# A nanobody against a Streptomyces DsbA family protein

A leucine on a surface helix, with isoleucines on either side and acidic residues nearby, marks the site this nanobody faces. The target is a DsbA family protein from Streptomyces, possibly a single domain of it. Every structure and outcome here is a computer model's prediction about the interface, and none comes from an experiment.

Target sequence: MSDSSAAPVVLDVWCELQCTDCRTALSDLRALRARFGDRLEFRLRHFPLEKHKHAFAAAQAAEEALAQGRGWEYVEAVLTRVEELDREGEPFLVRVARELGLDAEEFDTALIDGRHILIVDADQAEGKAIGVSGTPTYVIGGERLDGGRSQEGLRERVEEITGRLLAG

Starting nanobody: EVQLVESGGGLVQTGDSLRLSCAASGSIDENSPMAWFRQAPGKQRELVARVMGYESTRYADFAKVRFTISRDTAKQTVYLQMSSLRPEDTAVYYCAVFHNYKIYWGQGTQVTVSS

The predicted pose of the binder on its target:
């Protein structure tokens, strides 16, 4: 009776840390995690918008936080305080890492030495190739769901798709 | 698996030019991001130039005027043409490529610019 495949359903979250629509999406992401737990995996996909001066650096910062094991906590903290990112840039990114107990010296080095640049580039290129044009954008079960203009109904649609995939 | 082999480094004089090459073994996508980085003694590694797909290139500020990155997709090779070299360009230069959700790094090639 149990499904031995046990693999979680994957929700790709195309996101950009200077995007206030992505901040708005945080309540839905929390609700989804509360409902499905570890049966729904969020995978951060970078789509830094050219108009946002600090978006690329923030994407690199999120990758370093992921490498240090607190990626989504970092993403939420930065998005919640997006106005500080807008004003201060990289010093803010390092300060959030320190507040979360991450290795701030390694974090500061990672923003300089380029270790994450190509990962962010690859996400942005893939996003463009599959039609991502704004953030947030969700991809789940082969379906792309655009949240950049309106997020009404998106959580419910993700819930529907997740439930279908888990029942399969 | 991808292996990167850099070549073209060496000892040169201030004002000289060098062309670095980096060939990737194994099959990579033609629009895989590729880049050159450098690390001078006692300093952190830093980006020099990157190419994202066929036409999109970006450069560090110090490189914008004097260095050119290019790619030969058929040979899976990325080049860095360096002109008007200065002693501060002395570093190990590394090639990198993103492929199949991983970043691969070359072993590096030494560039030494004497005054």
């Amino acid at each position: 009776m149990s499904d031995s495949s046990a693999a979680p359903v994957v929700l790709d979250v195309w996101c950009e840390l200077q995007c206030t629509d992505c901040r708005t999406a945080l309540s839905d992401l929390r609700a989804l995690r509360a409902r499905f737990g570890d049966r729904l995996e969020f995978r951060l996909r970078h789509f830094p918008l050219e108009k946002h001066k600090h978006a690329f650096a923030a994407a690199q910062a999120a990758e370093e936080a992921l490498a240090q094991g607190r990626g989504w906590e970092y993403v939420e903290a930065v998005l919640t305080r997006v106005e500080e990112l807008d004003r201060e840039g990289e010093p803010f990114l390092v300060r959030v890492a320190r507040e979360l107990g991450l290795d701030a010296e390694e974090f500061d080095t990672a923003l300089i030495d380029g270790r994450h640049i190509l990962i962010v580039d690859a996400d942005q290129a893939e996003g463009k190739a599959i039609g991502v044009s704004g953030t947030p954008t969700y991809v789940i079960g082969g379906e792309r769901l655009d949240g950049g203009r309106s997020q009404e109904g998106l959580r419910e649609r993700v819930e529907e798709i997740t439930g279908r995939l888990l029942a399969g | 698996e991808v292996q990167l082999v850099e070549s073209g480094g060496g000892l040169v004089q201030t004002g000289d030019s060098l062309r670095l090459s980096c060939a990737a073994s194994g099959s990579i996508d033609e629009n895989s991001p590729m880049a050159w980085f450098r690390q001078a003694p006692g300093k952190q590694r830093e980006l020099v130039a990157r190419v994202m797909g066929y036409e999109s290139t970006r450069y560090a500020d110090f490189a914008k005027v004097r260095f050119t990155i290019s790619r030969d997709t058929a040979k899976q090779t990325v080049y860095l043409q360096m002109s008007s070299l200065r002693p501060e360009d002395t570093a190990v230069y590394y090639c990198a490529v993103f492929h199949n959700y991983k970043i691969y790094w070359g072993q590096g090639t030494q560039v030494t610019v004497s005054s």

Residues are numbered sequentially along each chain, without an antibody numbering scheme. The leucine is the target's L118. In the starting model, the nanobody's A35, F98 and I103 rest against it, and F98 also reaches target I119 and A122. Nanobody R50 forms a salt bridge with target D121, and nanobody R58 with target E50. Each round makes one or more substitutions in the baseline, the best design so far, and is judged against it.

Round 1. The substitution V97->H, at the base of CDR3, is predicted to impair binding. The valine only grazes target L118, yet with histidine the model cannot place the nanobody reliably. So faint a contact does not explain the result. A larger, polar ring may disturb the nanobody's own packing.

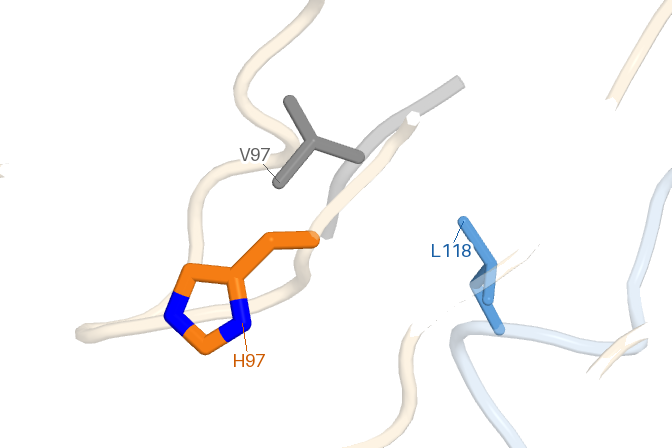
V97->H near target L118, with the old side chain in gray, the new one in orange and target residues in blue. Only one of the repeated predictions is pictured each time, with dashes for its possible hydrogen bonds; the discussion ignores those that don't recur across predictions.

Round 2. With P33->E, R58->Y and F98->Y together, predicted binding is greatly reduced, and no dependable pose emerges. P33 in CDR1 lies against target D121 and A122, so a glutamate there would bring negative charge next to an aspartate. The tyrosines remove the salt bridge from R58 in CDR2 and add a hydroxyl where F98 in CDR3 meets a nonpolar patch. Any of these could contribute.

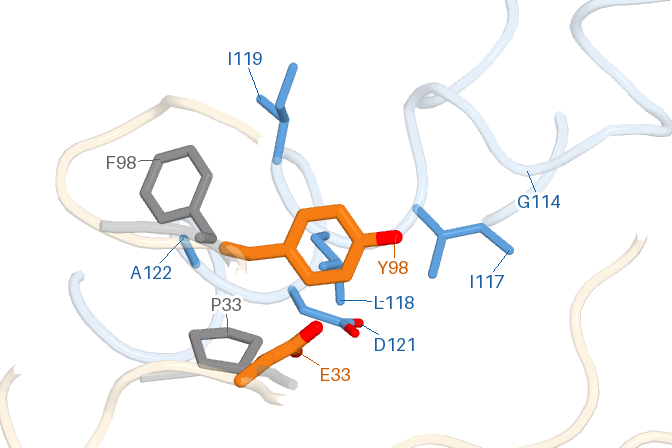
F98->Y and P33->E laid onto the baseline pose, near target L118, I119, D121 and A122.

Round 3. Combining A35->L, R50->F and F98->I is predicted to impair binding severely. The model again finds no convincing arrangement. A35 in CDR1 already touches target L118 and may have no room to grow, while phenylalanine cannot replace the salt bridge from R50 in CDR2 to target D121. Position 98 changes shape too, so the blame cannot be assigned.

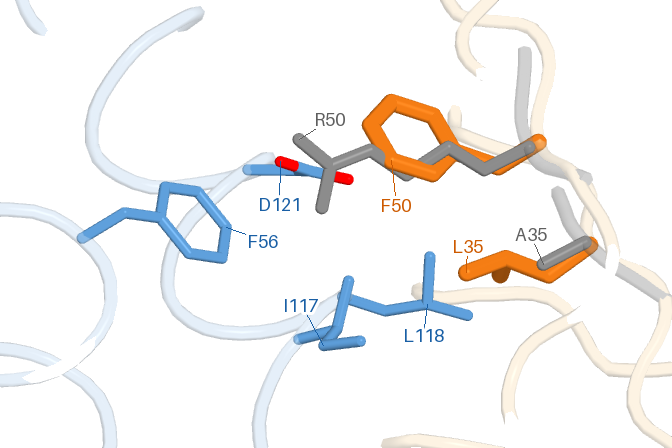
R50->F and A35->L laid onto the baseline pose, with target F56, I117, L118 and D121.

Round 4. Predicted binding is sharply reduced by R50->K, R58->Q and I103->S, and the pose becomes uncertain. Lysine keeps the charge at 50 but lacks arginine's broad hydrogen-bonding tip. Glutamine removes the charge that pairs with target E50, and serine offers little surface where I103 in CDR3 covers target L118 and I119. Their separate effects are unknown.

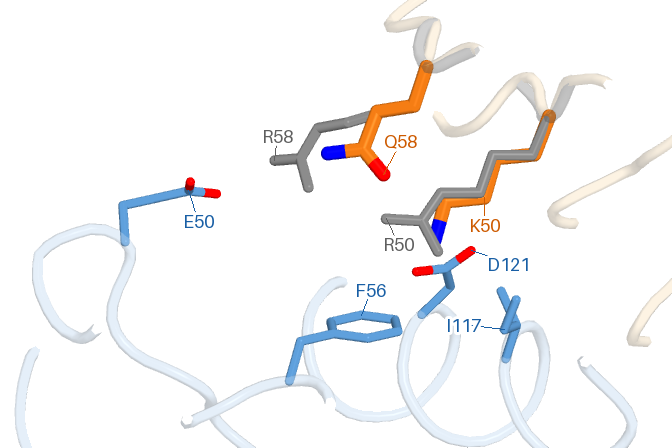
R50->K and R58->Q laid onto the baseline pose, with target E50, F56, I117 and D121.

Round 5. Y101->R, in CDR3, is predicted to improve binding greatly. The tyrosine merely brushes target E126, whereas the arginine forms a salt bridge with target D123. It also comes close to the target's positively charged R45, but the new pairing apparently outweighs that repulsion. Elsewhere, nanobody R50 leaves target F56 and I117 for L118, and nanobody R58 now touches target F56 and pairs with D121. This design becomes the baseline.

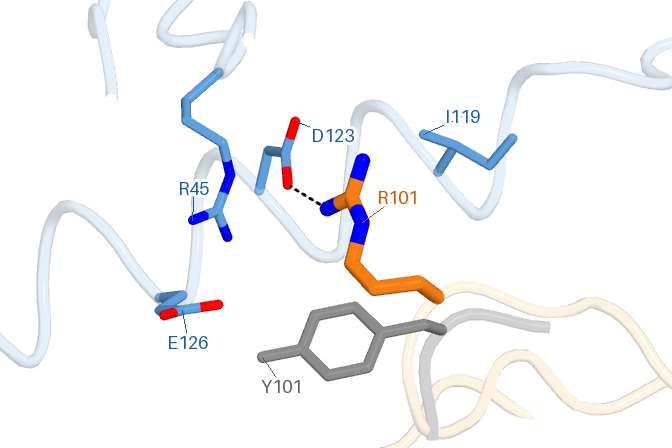
Y101->R among target R45, I119, D123 and E126.

Round 6. R58->A leaves predicted binding essentially unchanged. Alanine gives up both the contact with target F56 and the salt bridge to D121, while nanobody P33 and R50 regain their contacts with target D121 and I117, respectively. Since R50 already pairs with D121, another arginine there may add little. The baseline keeps R58.

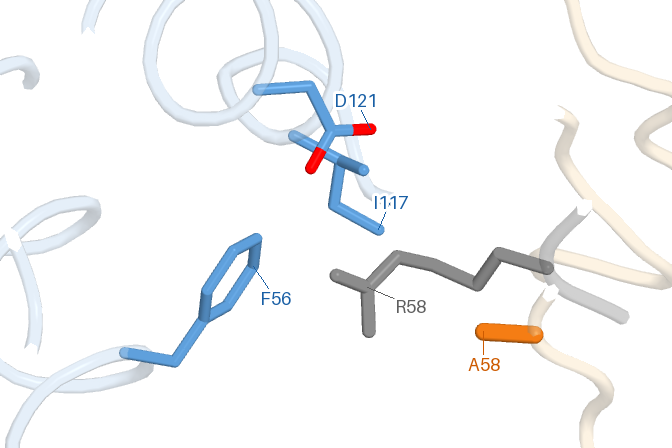
R58->A beside target F56, I117 and D121.

Round 7. After R101->M, predicted binding is much reduced. Methionine is long and flexible like arginine, but it is uncharged and holds no lasting contact with the target. The salt bridge to target D123 disappears, and nanobody R58 loses its hold on target F56 and D121. This suggests that position 101 needs the charged tip as well as the reach.

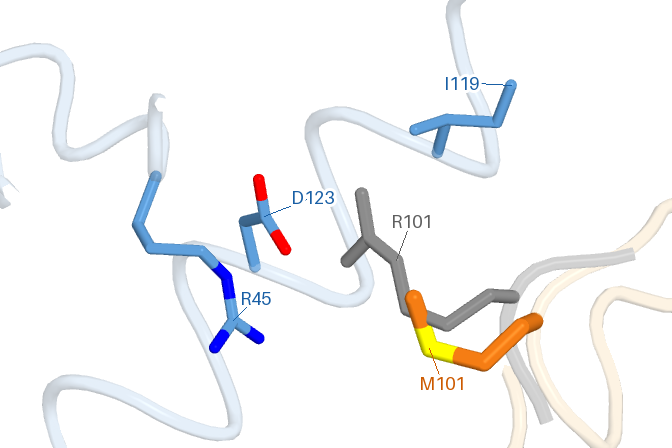
R101->M with target R45, I119 and D123.

Round 8. A96->L, at the start of CDR3, is predicted to impair binding heavily. The alanine scarcely meets target L118, and the leucine variant has no trustworthy pose. The contacts offer no clear explanation. As at neighboring position 97, a larger side chain may crowd the base of the loop.

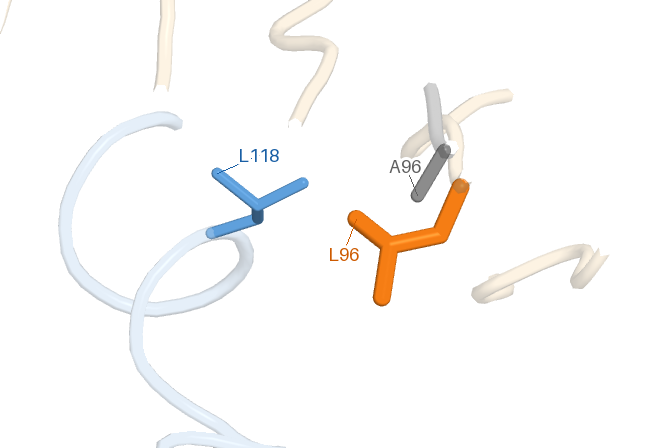
A96->L near target L118.

Round 9. With R58->L, predicted binding is greatly reduced. The leucine trades the arginine's contacts with target F56 and D121 for one with I117, and the nanobody's framework residue L47 loses its own contact with I117. The missing salt bridge is unlikely to be the cause, because alanine lacks it too. More plausibly, a bulky, branched side chain here disrupts the packing around I117.

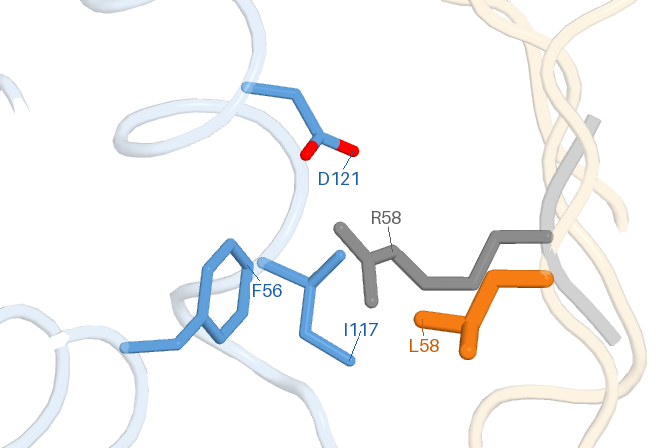
R58->L with target F56, I117 and D121.

Round 10. The substitution F98->L is predicted to improve binding. Leucine keeps the contacts with target L118 and I119 and gives up A122. Meanwhile nanobody P33 reaches target L118, and R101 adds a salt bridge to target E63. The smaller side chain may let CDR3 settle more snugly while still covering the nonpolar patch. L98 joins R101 in the baseline.

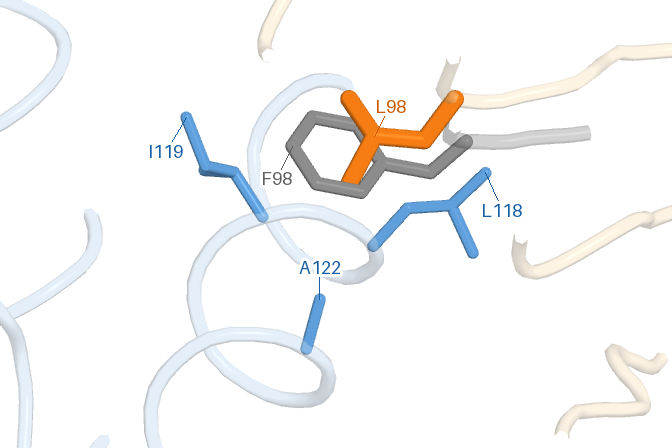
F98->L against target L118, I119 and A122.

Round 11. A35->D, L98->R and R101->D together are predicted to impair binding drastically. The model cannot settle on a pose. The first two put charges where nonpolar side chains meet target L118, and the third puts an acid where arginine pairs with target E63 and D123. All three look chemically unfavorable, though this round cannot separate them.

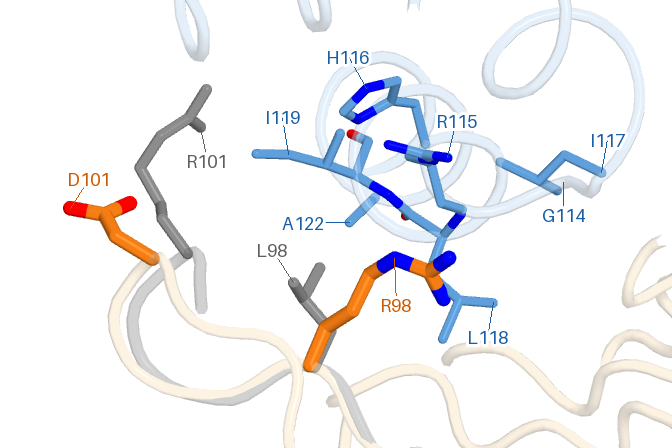
R101->D and L98->R laid onto the baseline pose, along the target stretch from G114 to I119 and at A122.

Round 12. Predicted binding is strongly reduced by R50->D, L98->I and R101->Y. Aspartate at 50 replaces the salt bridge to target D121 with a close approach of like charges. Tyrosine at 101 loses the pairing with target E63 and D123 and only skims R45 and E126. Isoleucine at 98 still covers target L118 and I119 and adds A122, although nanobody P33 and A35 come away from L118. The charge changes are the likelier culprits, but that is an inference.

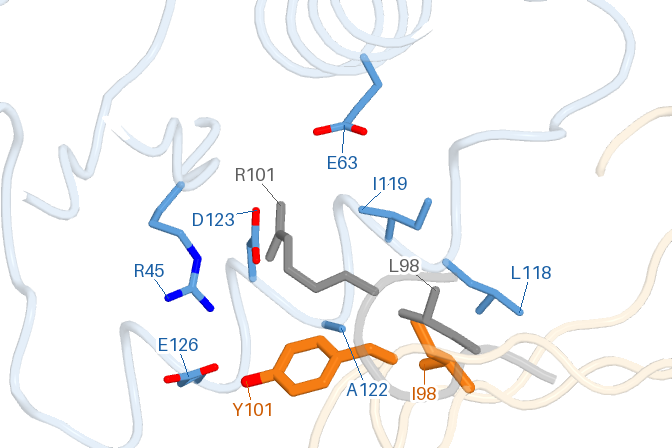
R101->Y and L98->I with target R45, E63, L118, I119, D123 and E126.

Round 13. The combination of M52->Q, E55->I and I103->T is predicted to improve binding. In CDR2, methionine's contact with target D121 gives way to a glutamine that rests on A122 and hydrogen-bonds to its backbone. Isoleucine at 55 lies across target A125, E126 and A129, where the glutamate had no stable contact and may have been repelled by E126. In CDR3, I103 by now only grazes target R115, while the threonine sits against L118.

Nanobody F37 also moves from target G114 onto I117 and L118, and R101 gains a hydrogen bond to the backbone of target L44. Nanobody P33 and L47 lose their contacts with target L118 and I117, respectively. No single substitution can take the credit, and all three enter the baseline.

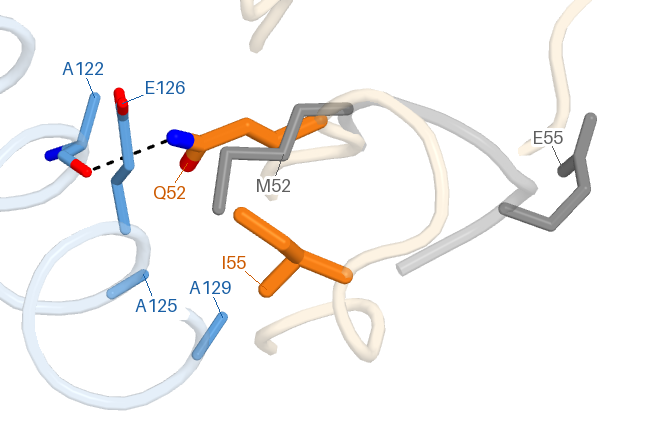
M52->Q and E55->I with target A122, A125, E126 and A129, with the previous nanobody laid onto the new pose.

Round 14. R50->G, R101->F and T103->L are predicted to impair binding substantially. Glycine abandons target L118 and D121. Phenylalanine loses the arginine's links to target L44, E63 and D123 and keeps only a faint touch on I119, while leucine at 103 just brushes target R115 and L118. The pose shifts, and nanobody I55 slips off target A125 and E126. Losing both arginines probably matters most, though the effects are entangled.

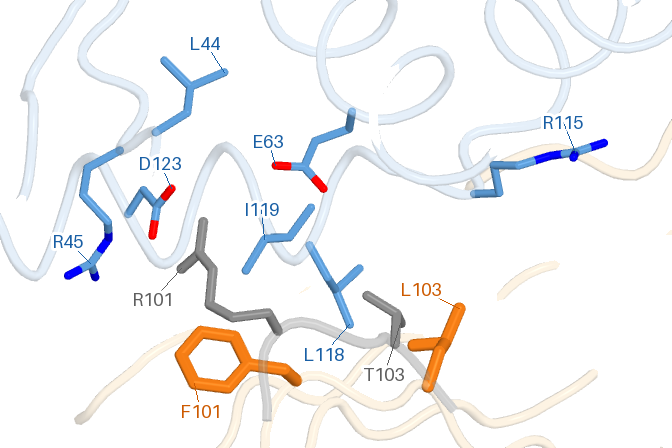
R101->F and T103->L with target L44, E63, R115, L118, I119 and D123.

Round 15. With R50->F alone, predicted binding is reduced. The ring still meets target L118 and D121 and even reaches A125, but the salt bridge is gone and nanobody I55 no longer touches A125. Nonpolar packing seems a poor replacement for a charged partner beside D121.

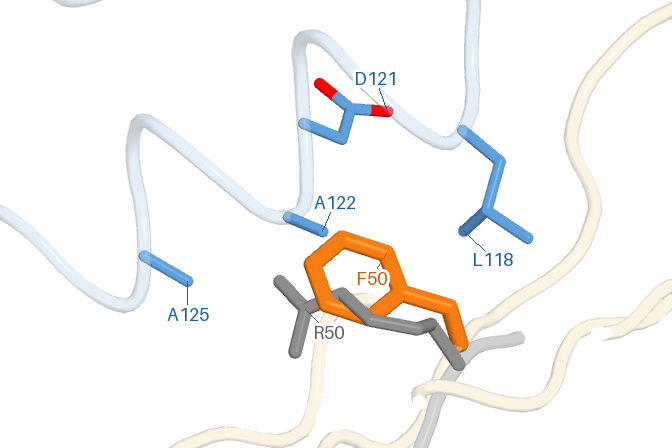
R50->F against target L118, D121, A122 and A125.

Round 16. R58->Q makes little difference to predicted binding. Glutamine loses the salt bridge and only lightly touches target D121, while nanobody R101 picks up a contact with target R43. As with alanine, the charge at 58 appears dispensable when R50 is present. The baseline stays as it is.

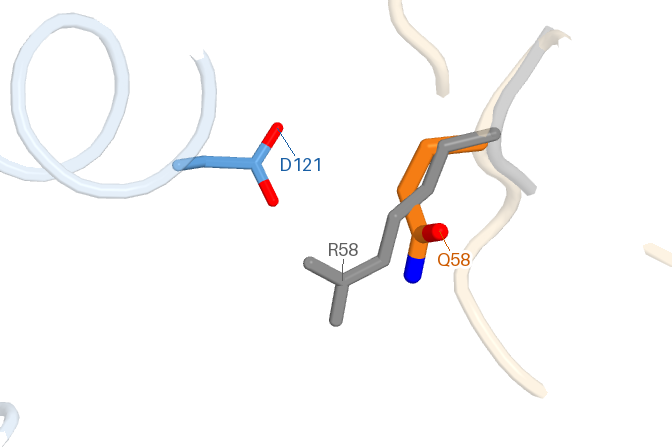
R58->Q beside target D121.

The best design overall is the one from round 13, which carries M52->Q, E55->I, F98->L, Y101->R and I103->T. Its predicted binding is greatly improved over the start, and the model is confident about its interface.

Final nanobody: EVQLVESGGGLVQTGDSLRLSCAASGSIDENSPMAWFRQAPGKQRELVARVQGYISTRYADFAKVRFTISRDTAKQTVYLQMSSLRPEDTAVYYCAVLHNRKTYWGQGTQVTVSS

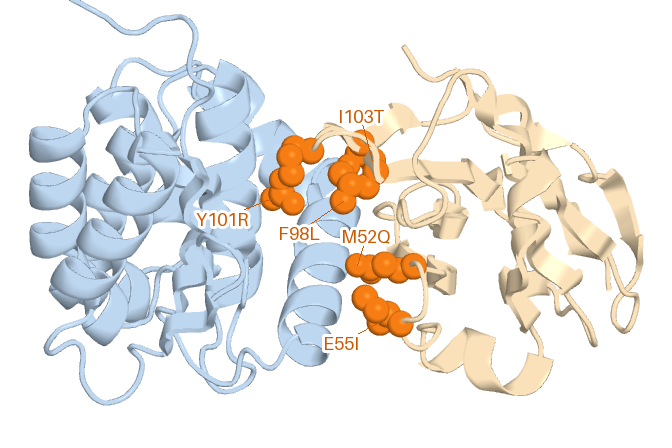
The final complex, with the target in pale blue, the nanobody in pale orange and the side chains that differ from the start as orange spheres.

The predictions favor a binder that covers the target's nonpolar patch and supplies positive charge to the acids around it. The clearest preference is for arginine at nanobody position 101, reaching target D123 and E63, followed by arginine at 50, paired with target D121. Target L118 is cradled by nanobody A35, F37, L98 and T103, with leucine preferred to phenylalanine at 98. Farther along the helix, the model favors a hydrogen-bonding glutamine at 52 and a nonpolar isoleucine at 55, although these and T103 were only introduced as a set.

Position 58 accepts arginine, alanine or glutamine, but leucine is disfavored. The predictions also argue against larger side chains at 96 and 97 and against removing the positive charge at 50 or 101. Less directly, they warn against placing acids beside the target's acids or charges against L118.